# Antibody variants against ribosome-binding factor A

The target was ribosome-binding factor A from the Parcubacteria group.

Target sequence: MKERRRERLASFIREELPDFFKQEFDVLVNVLISILHIEITESGARTDVFVSVFPDDHKEQVAKALKMRENKAAHFLRSRLRSKYAPAVRFHVR

Starting Fv, with heavy (HC) and light (LC) chains each numbered sequentially: VH: QVQLVQSGAEVKKPGASVKVSCKASGYTFTDYNFVWVRQAPGQGLEWMGDLKVDPRKTFYSENFKGRVTMTRDTSTSTVYMELSSLRSEDTAVYYCARKGRTSTRVAHWGQGTLVTVSS VL: DIQMTQSPSSLSASVGDRVTITCQASQDILTFLSWYQQKPGKAPKLLIYYANSLEDGVPSRFSGSGSGQDYTLTISSLQPEDFATYYCLQSAKRPWTFGQGTKLEIK

Predicted starting complex, target first:
Amino acid sequence: MKERRRERLASFIREELPDFFKQEFDVLVNVLISILHIEITESGARTDVFVSVFPDDHKEQVAKALKMRENKAAHFLRSRLRSKYAPAVRFHVR
Amino acid sequence: QVQLVQSGAEVKKPGASVKVSCKASGYTFTDYNFVWVRQAPGQGLEWMGDLKVDPRKTFYSENFKGRVTMTRDTSTSTVYMELSSLRSEDTAVYYCARKGRTSTRVAHWGQGTLVTVSS
Amino acid sequence: DIQMTQSPSSLSASVGDRVTITCQASQDILTFLSWYQQKPGKAPKLLIYYANSLEDGVPSRFSGSGSGQDYTLTISSLQPEDFATYYCLQSAKRPWTFGQGTKLEIK
């Protein structure tokens, strides 16, 4: 995947993925999941999303919940892109 | 060896206050937080609130609205729960328990303190 | 507030039986669920946290499963020391709420 396409995809993911967090974690009142940065592999096969959780009370359980939702996140992004191509998603909590 | 040792049983009259202590040992006190849970005789478990030790912050169940205060003394590694304006329905065993800073896992419990409220 | 509905309220079983206890949350609790065992006069003992993680020192006959709103505690082969009351706890949202308990009695 060319560098410019990766940059546009990363910007798109950064803009759209917060809706996924709001949809999936709305029970966690006053908990903020923020995207720190996004890395897309050179092949375009995988997106690594680095997030923070504030306050940190639920951090361990949010990390587990995000891991369980990686496939669902990929489906969410594909539907928002309206394209046949979107990379797999991996979450990393910092 | 993590231990939470609570103060002894108390008998109180309606309208009085009770302050239950929970002395922690076997770990660095300020690295963990606390939860208070009570259990009326023959009843289930009820969350009363939780206390962040450092910096101090408290969260209280609305069922106790204004009657419960949770404090700590880092110099003695002790947390406290004070319940005021006691009623007969406050008769219960009161437990302190330790919780991690970044999780809601609660594995270490005090032995419980029976508070009896009777006329 | 999140309501936790625990089933059954009581059951009788024999040593060696497979026992299943369920908790249903009124909304998605994101695997923020723990299982506790309590014997008369004792503090609750943590068995399972994060829905399916076994607490250190808890026998492997205890297991947890579930996600979303539906969670299950399983005891694969009941032992004499397992007769107790069992509680689930959700910790996704304050106030934290327990199920009403399941009293497990010898048949």
């Amino acid at each position: 995947m060319k560098e410019r396409r990766r940059e546009r995809l990363a910007s798109f993911i950064r803009e759209e993925l917060p809706d996924f967090f709001k949809q999936e974690f709305d029970v966690l009142v006053n908990v903020l999941i923020s995207i720190l940065h996004i890395e897309i592999t050179e092949s375009g096969a995988r997106t690594d999303v680095f997030v923070s959780v504030f306050p940190d009370d639920h951090k361990e359980q949010v990390a587990k919940a995000l891991k369980m939702r990686e496939n669902k996140a990929a489906h969410f992004l594909r539907s928002r892109l309206r394209s046949k191509y979107a990379p797999a998603v991996r979450f990393h909590v910092r | 060896q993590v231990q939470l040792v609570q103060s002894g049983a108390e008998v109180k009259k309606p309208g009085a206050s009770v302050k239950v202590s929970c002395k922690a040992s076997g770990y660095t006190f300020t690295d963990y937080n606390f939860v208070w849970v009570r259990q009326a005789p023959g009843q289930g478990l009820e969350w009363m609130g939780d206390l962040k030790v450092d910096p101090r912050k408290t969260f209280y169940s609305e069922n106790f609205k204004g009657r419960v205060t949770m404090t700590r003394d880092t110099s003695t590694s002790t947390v406290y729960m004070e319940l005021s304006s006691l009623r007969s329905e406050d008769t219960a065993v009161y437990y302190c328990a330790r919780k991690g800073r970044t999780s809601t896992r609660v594995a270490h419990w005090g032995q419980g303190t029976l508070v009896t409220v009777s006329s | 507030d999140i309501q936790m509905t625990q089933s059954p309220s009581s059951l009788s079983a024999s040593v060696g039986d497979r026992v299943t206890i369920t908790c249903q949350a009124s909304q998605d609790i994101l695997t923020f669920l723990s299982w506790y065992q309590q014997k008369p006069g004792k503090a609750p003992k943590l068995l399972i946290y994060y829905a399916n993680s076994l607490e250190d020192g808890v026998p492997s006959r205890f297991s947890g499963s579930g996600s979303g709103q539906d969670y299950t505690l399983t005891i694969s082969s009941l032992q004499p020391e397992d007769f107790a009351t069992y509680y689930c706890l959700q910790s996704a949202k304050r106030p934290w709420t327990f199920g009403q308990g399941t009293k497990l009695e010898i048949k």

The structures and binding effects described here, however plausible, were computed rather than measured.

1. LC Ser91Thr was predicted to be tolerated, with no real change. The CDR-L3 serine had only grazed target His58 and Gln61. Threonine made a backbone hydrogen bond to His58, and HC Lys52 gained a salt bridge to target Asp56, but these brought no net benefit and the swap was not kept.

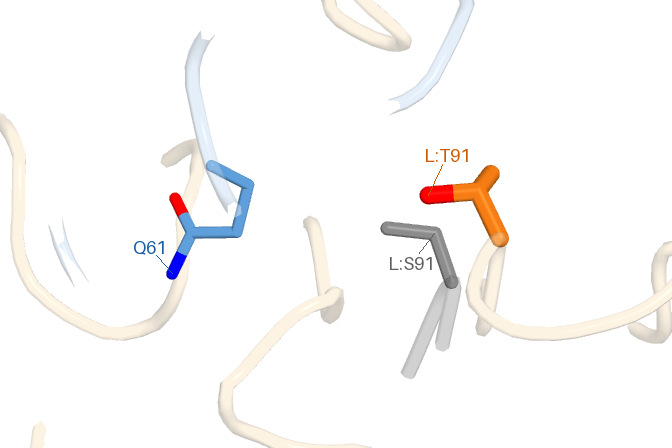
LC Ser91Thr beside target Gln61, with the old side chain gray, the new one orange and target residues blue. These views use one predicted model apiece and draw its polar contacts as dashes; the text follows the consensus of the predictions, so the two can differ.

2. LC Ser53Tyr was predicted to be severely damaging. The CDR-L2 serine had sat just within reach of target Lys64, and with tyrosine there the complex could not be modelled reliably. The ring may have been too bulky for this spot.

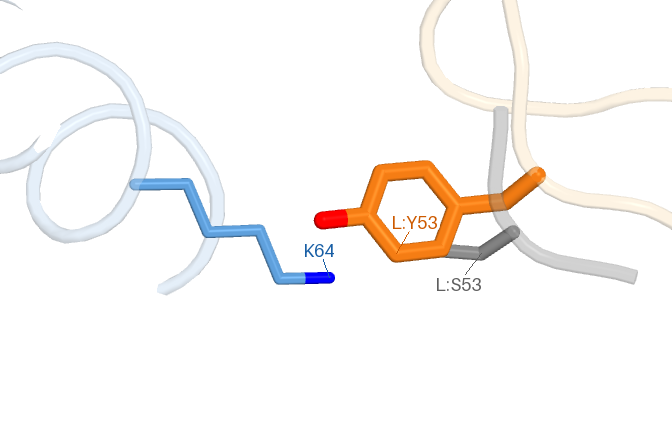
LC Ser53Tyr near target Lys64.

3. HC Ala107Asp + LC Tyr50Gln was expected to enhance affinity and became the running best. In CDR-L2, glutamine gave up the tyrosine's contacts with target Glu60 but kept the packing on Gln61 and Lys64 and the backbone hydrogen bond to Lys64. LC Ser53 also gained a hydrogen bond to that lysine. HC 107, in CDR-H3, made no lasting target contact in either form, though its share of the gain could not be separated out.

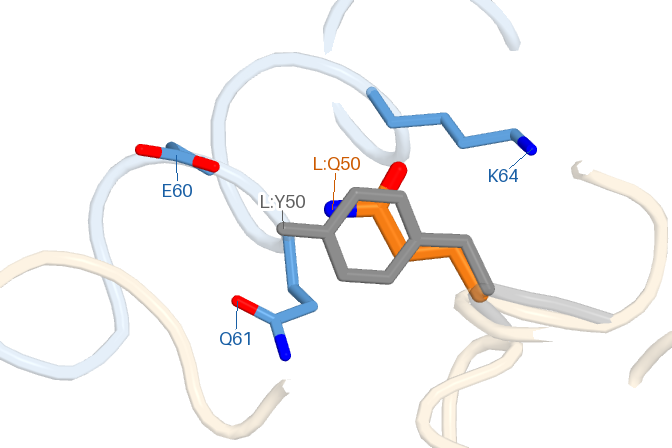
LC Tyr50Gln with target Glu60, Gln61 and Lys64.

4. LC Gln50Tyr + LC Ala92Leu was expected to reduce affinity sharply. The glutamine had rested on target Gln61 and Lys64 and the CDR-L3 alanine on Val27, but the variant had no dependable binding mode. Since the starting design had accommodated LC Tyr50, the leucine or the combination may have been responsible.

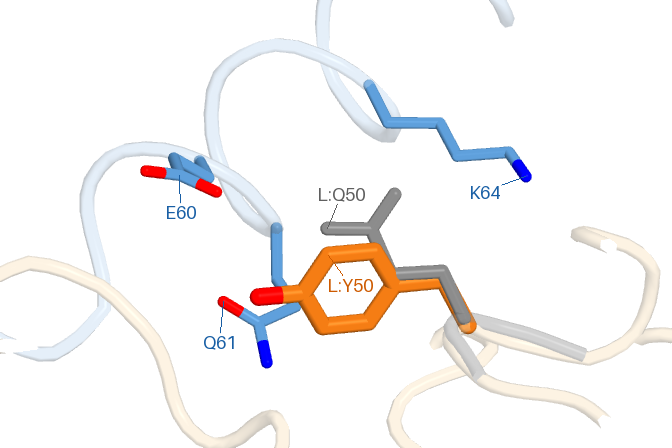
LC Gln50Tyr, laid onto the earlier design's pose, with target Glu60, Gln61 and Lys64.

5. For HC Lys99Asn + HC Arg101Asp, the predicted damage was severe, and no convincing complex emerged. Both CDR-H3 residues had only brushed target Asp57, the arginine also Asp56. Removing two positive charges and adding a negative one beside these aspartates probably spoiled the electrostatic match.

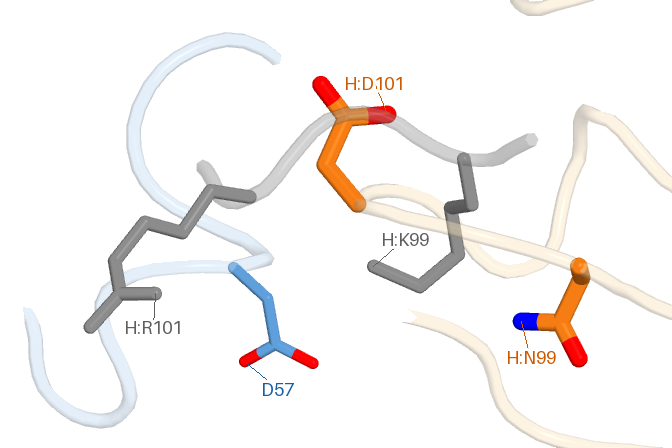
HC Lys99Asn + HC Arg101Asp near target Asp57.

6. HC Ser103Tyr + LC Lys93Tyr was predicted to be highly damaging, leaving the antibody's placement uncertain. The CDR-H3 serine had made a backbone-to-backbone hydrogen bond with target Asp57 while touching Glu60, and the CDR-L3 lysine had lain across Val27 and Val29. A ring at such a close backbone approach could cause crowding, but either swap might have been at fault.

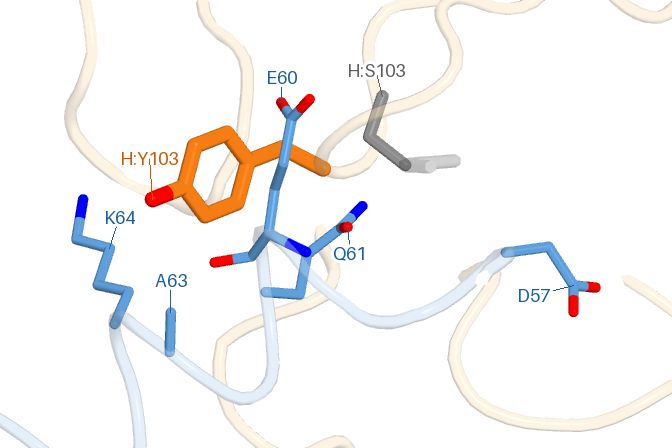
HC Ser103Tyr, laid onto the earlier design's pose, with target Asp57, Glu60, Gln61 and Lys64.

7. With HC Thr102Ser + LC Leu30Phe, a large drop in affinity was expected, and the model settled on no trustworthy arrangement. The CDR-H3 threonine had packed against target Asp56, Lys59 and Glu60 and hydrogen-bonded to the last two. The CDR-L1 leucine had covered the hydrophobic loop residues Phe25, Val27 and Leu28. Losing a methyl at one site or fitting a rigid ring at the other could have upset the packing.

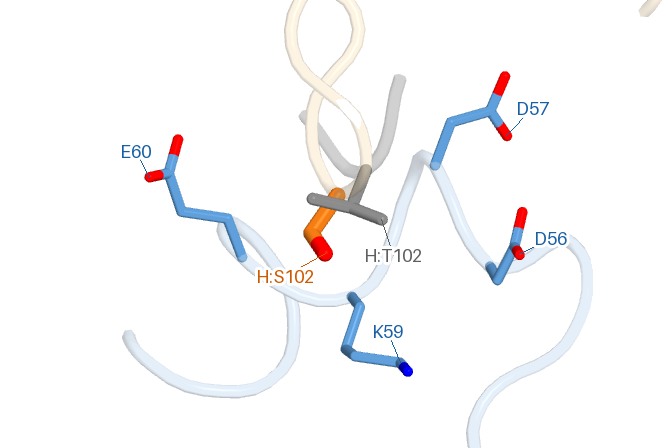
HC Thr102Ser with target Asp56, Asp57, Lys59 and Glu60.

8. HC Lys52Tyr was predicted to be very damaging. From CDR-H2, tyrosine still touched and hydrogen-bonded to target Asp57, but the salt bridge was gone. HC Thr102 also lost its contact with target Asp56, LC Ser53 with Lys64, and LC Ala92 with Val27. The charge pair apparently helped to seat the whole interface.

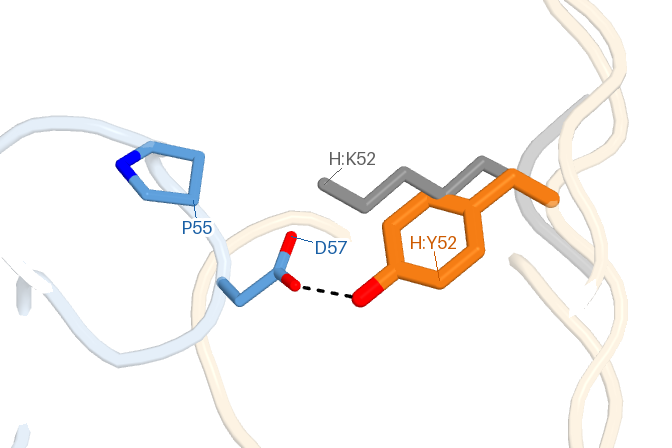
HC Lys52Tyr beside target Pro55 and Asp57.

9. LC Phe32Arg + LC Arg94Tyr was expected to reduce affinity greatly and gave no credible complex. The CDR-L1 phenylalanine had nestled against target Leu28, His58 and Gln61, while the CDR-L3 arginine had paired with Asp57. Putting a charge in a packing site and removing one from a salt bridge were both plausible causes.

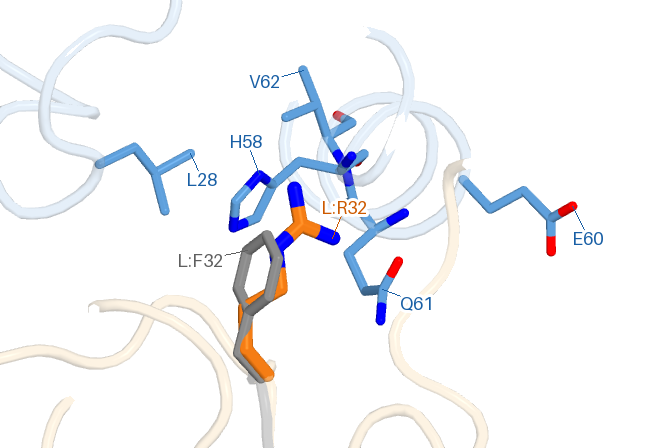
LC Phe32Arg, laid onto the earlier design's pose, with target Leu28, His58 and Gln61.

10. LC Thr31Glu + LC Ser53Asp + LC Ala92Leu was predicted to be advantageous, and all three were carried forward. In CDR-L1, glutamate kept the contact with target Met68 and added a salt bridge to Arg69. Aspartate turned the hydrogen bond with target Lys64 into a salt bridge, and leucine packed on Val27 as alanine had. The acids presumably suited this basic stretch of helix, although LC Gln50 lost its backbone hydrogen bond to Lys64 and LC Lys93 left Val27 and Val29.

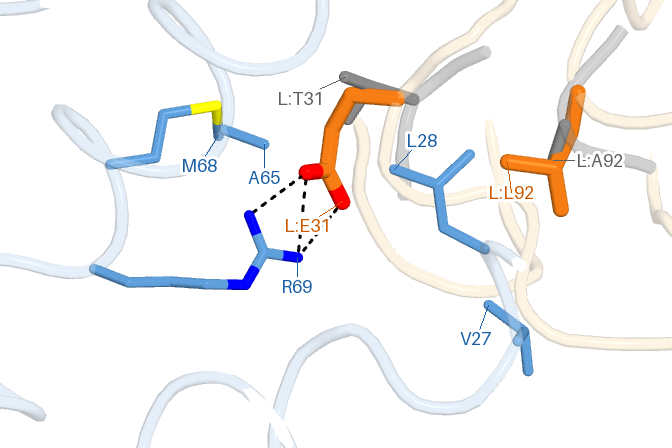
LC Ala92Leu + LC Thr31Glu with target Val27, Leu28, Met68 and Arg69.

11. The reversion LC Leu92Ala was expected to enhance affinity and gave the next running best. Alanine still reached target Val27, and the lost contacts of LC Gln50 and LC Lys93 returned. Leucine had apparently held its neighbours off the target, so the previous gain likely came from one or both acidic swaps.

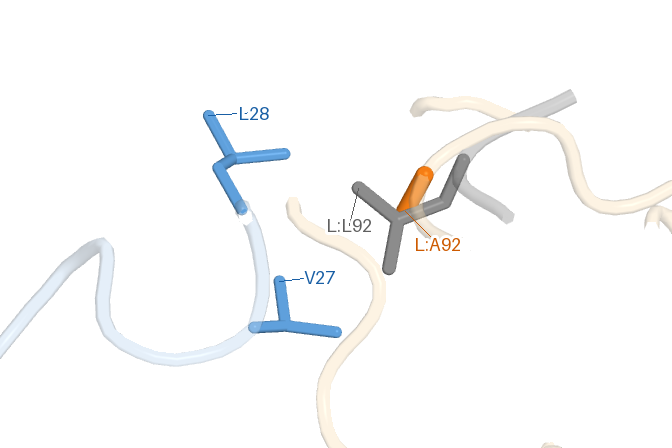
LC Leu92Ala with target Val27 and Leu28.

12. LC Glu31Val + LC Gln50Asn was predicted to be advantageous and was adopted. Valine gave up the salt bridge to target Arg69 but packed on Gln61 and Lys64 as well as Met68. The shorter asparagine kept glutamine's contacts and added a hydrogen bond to target Gln61. Together they seemed to fit the helix more snugly, though neither was tested alone.

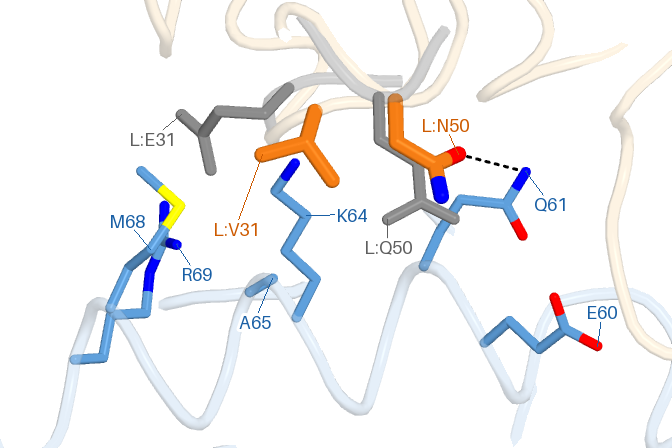
LC Gln50Asn + LC Glu31Val with target Gln61, Lys64, Met68 and Arg69.

13. HC Thr104Ala was expected to reduce affinity and was set aside. The CDR-H3 threonine had made two kinds of hydrogen bond to target Gln61, one involving backbone, whereas alanine scarcely reached it. The hydroxyl probably helped to hold this part of the loop against the helix.

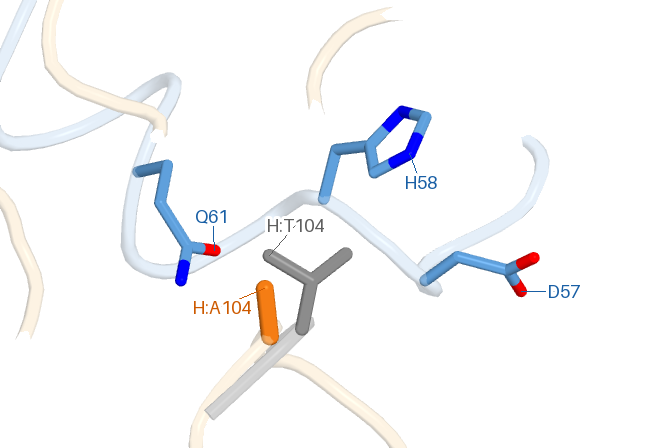
HC Thr104Ala with target Asp57, His58 and Gln61.

14. LC Asp53Ser was predicted to be tolerated, about level with the running best, which kept its aspartate. Serine replaced the salt bridge to target Lys64 with a hydrogen bond, suggesting that a small polar partner was enough here.

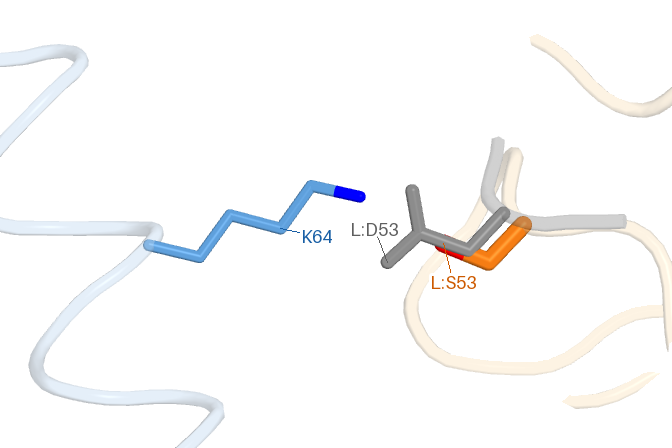
LC Asp53Ser beside target Lys64.

15. For LC Leu30Ile + LC Asn50Arg, a steep loss of affinity was expected. Isoleucine touched the same target residues as leucine: Phe25, Val27 and Leu28. Arginine gained a salt bridge to target Glu60, but lost the hydrogen bond to Gln61 and brought its positive charge close to Lys64. That repulsion was the likelier cause, though the isoleucine could not be cleared.

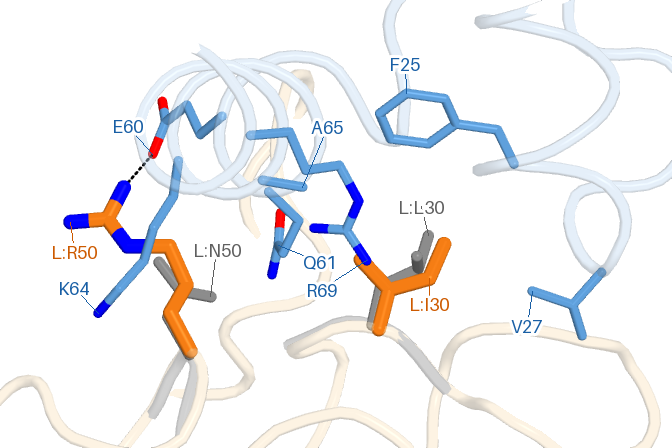
LC Leu30Ile + LC Asn50Arg with target Phe25, Val27, Glu60, Gln61 and Lys64.

The best design overall was variant 12, which differed from the start by HC Ala107Asp + LC Thr31Val + LC Tyr50Asn + LC Ser53Asp. It had a confidently modelled interface and was predicted to bind far better than the starting antibody.

Final sequence: VH: QVQLVQSGAEVKKPGASVKVSCKASGYTFTDYNFVWVRQAPGQGLEWMGDLKVDPRKTFYSENFKGRVTMTRDTSTSTVYMELSSLRSEDTAVYYCARKGRTSTRVDHWGQGTLVTVSS VL: DIQMTQSPSSLSASVGDRVTITCQASQDILVFLSWYQQKPGKAPKLLIYNANDLEDGVPSRFSGSGSGQDYTLTISSLQPEDFATYYCLQSAKRPWTFGQGTKLEIK

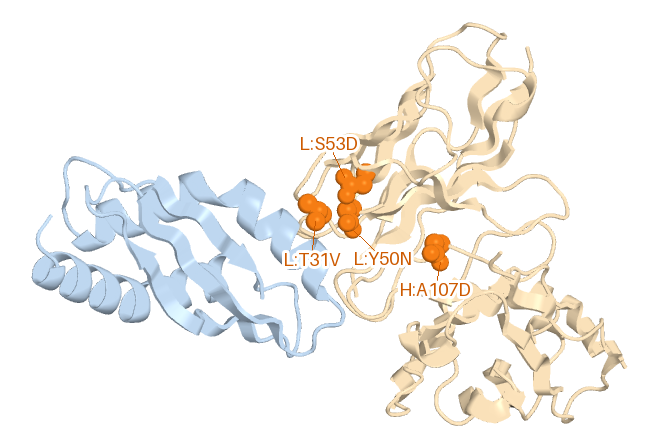
The final complex, with the target pale blue, the binder pale orange and side chains that differ from the start as orange spheres.

The predictions favored matching three patches on this target. At the acidic patch of Asp56, Asp57 and Glu60, they favored a positive charge at HC Lys52 and the small hydroxyl residues HC Thr102, Ser103 and Thr104, which hydrogen-bonded along the target from Asp57 to Gln61. On the hydrophobic loop from Phe25 to Val29, the favored set was LC Leu30, LC Phe32 and LC Lys93, with a small alanine at LC 92. Along the helix bearing Gln61, Lys64 and Met68, it was a compact nonpolar valine at LC 31, short amides at LC 50 and LC 52, and aspartate or serine at LC 53.

The changes to avoid were loss of positive charge near target Asp57, loss of the hydroxyl at HC 104, extra bulk at LC 53 or LC 92, and probably a cation beside target Lys64. Every variant that introduced an aromatic ring was also predicted to fare much worse, although most of these carried a second swap.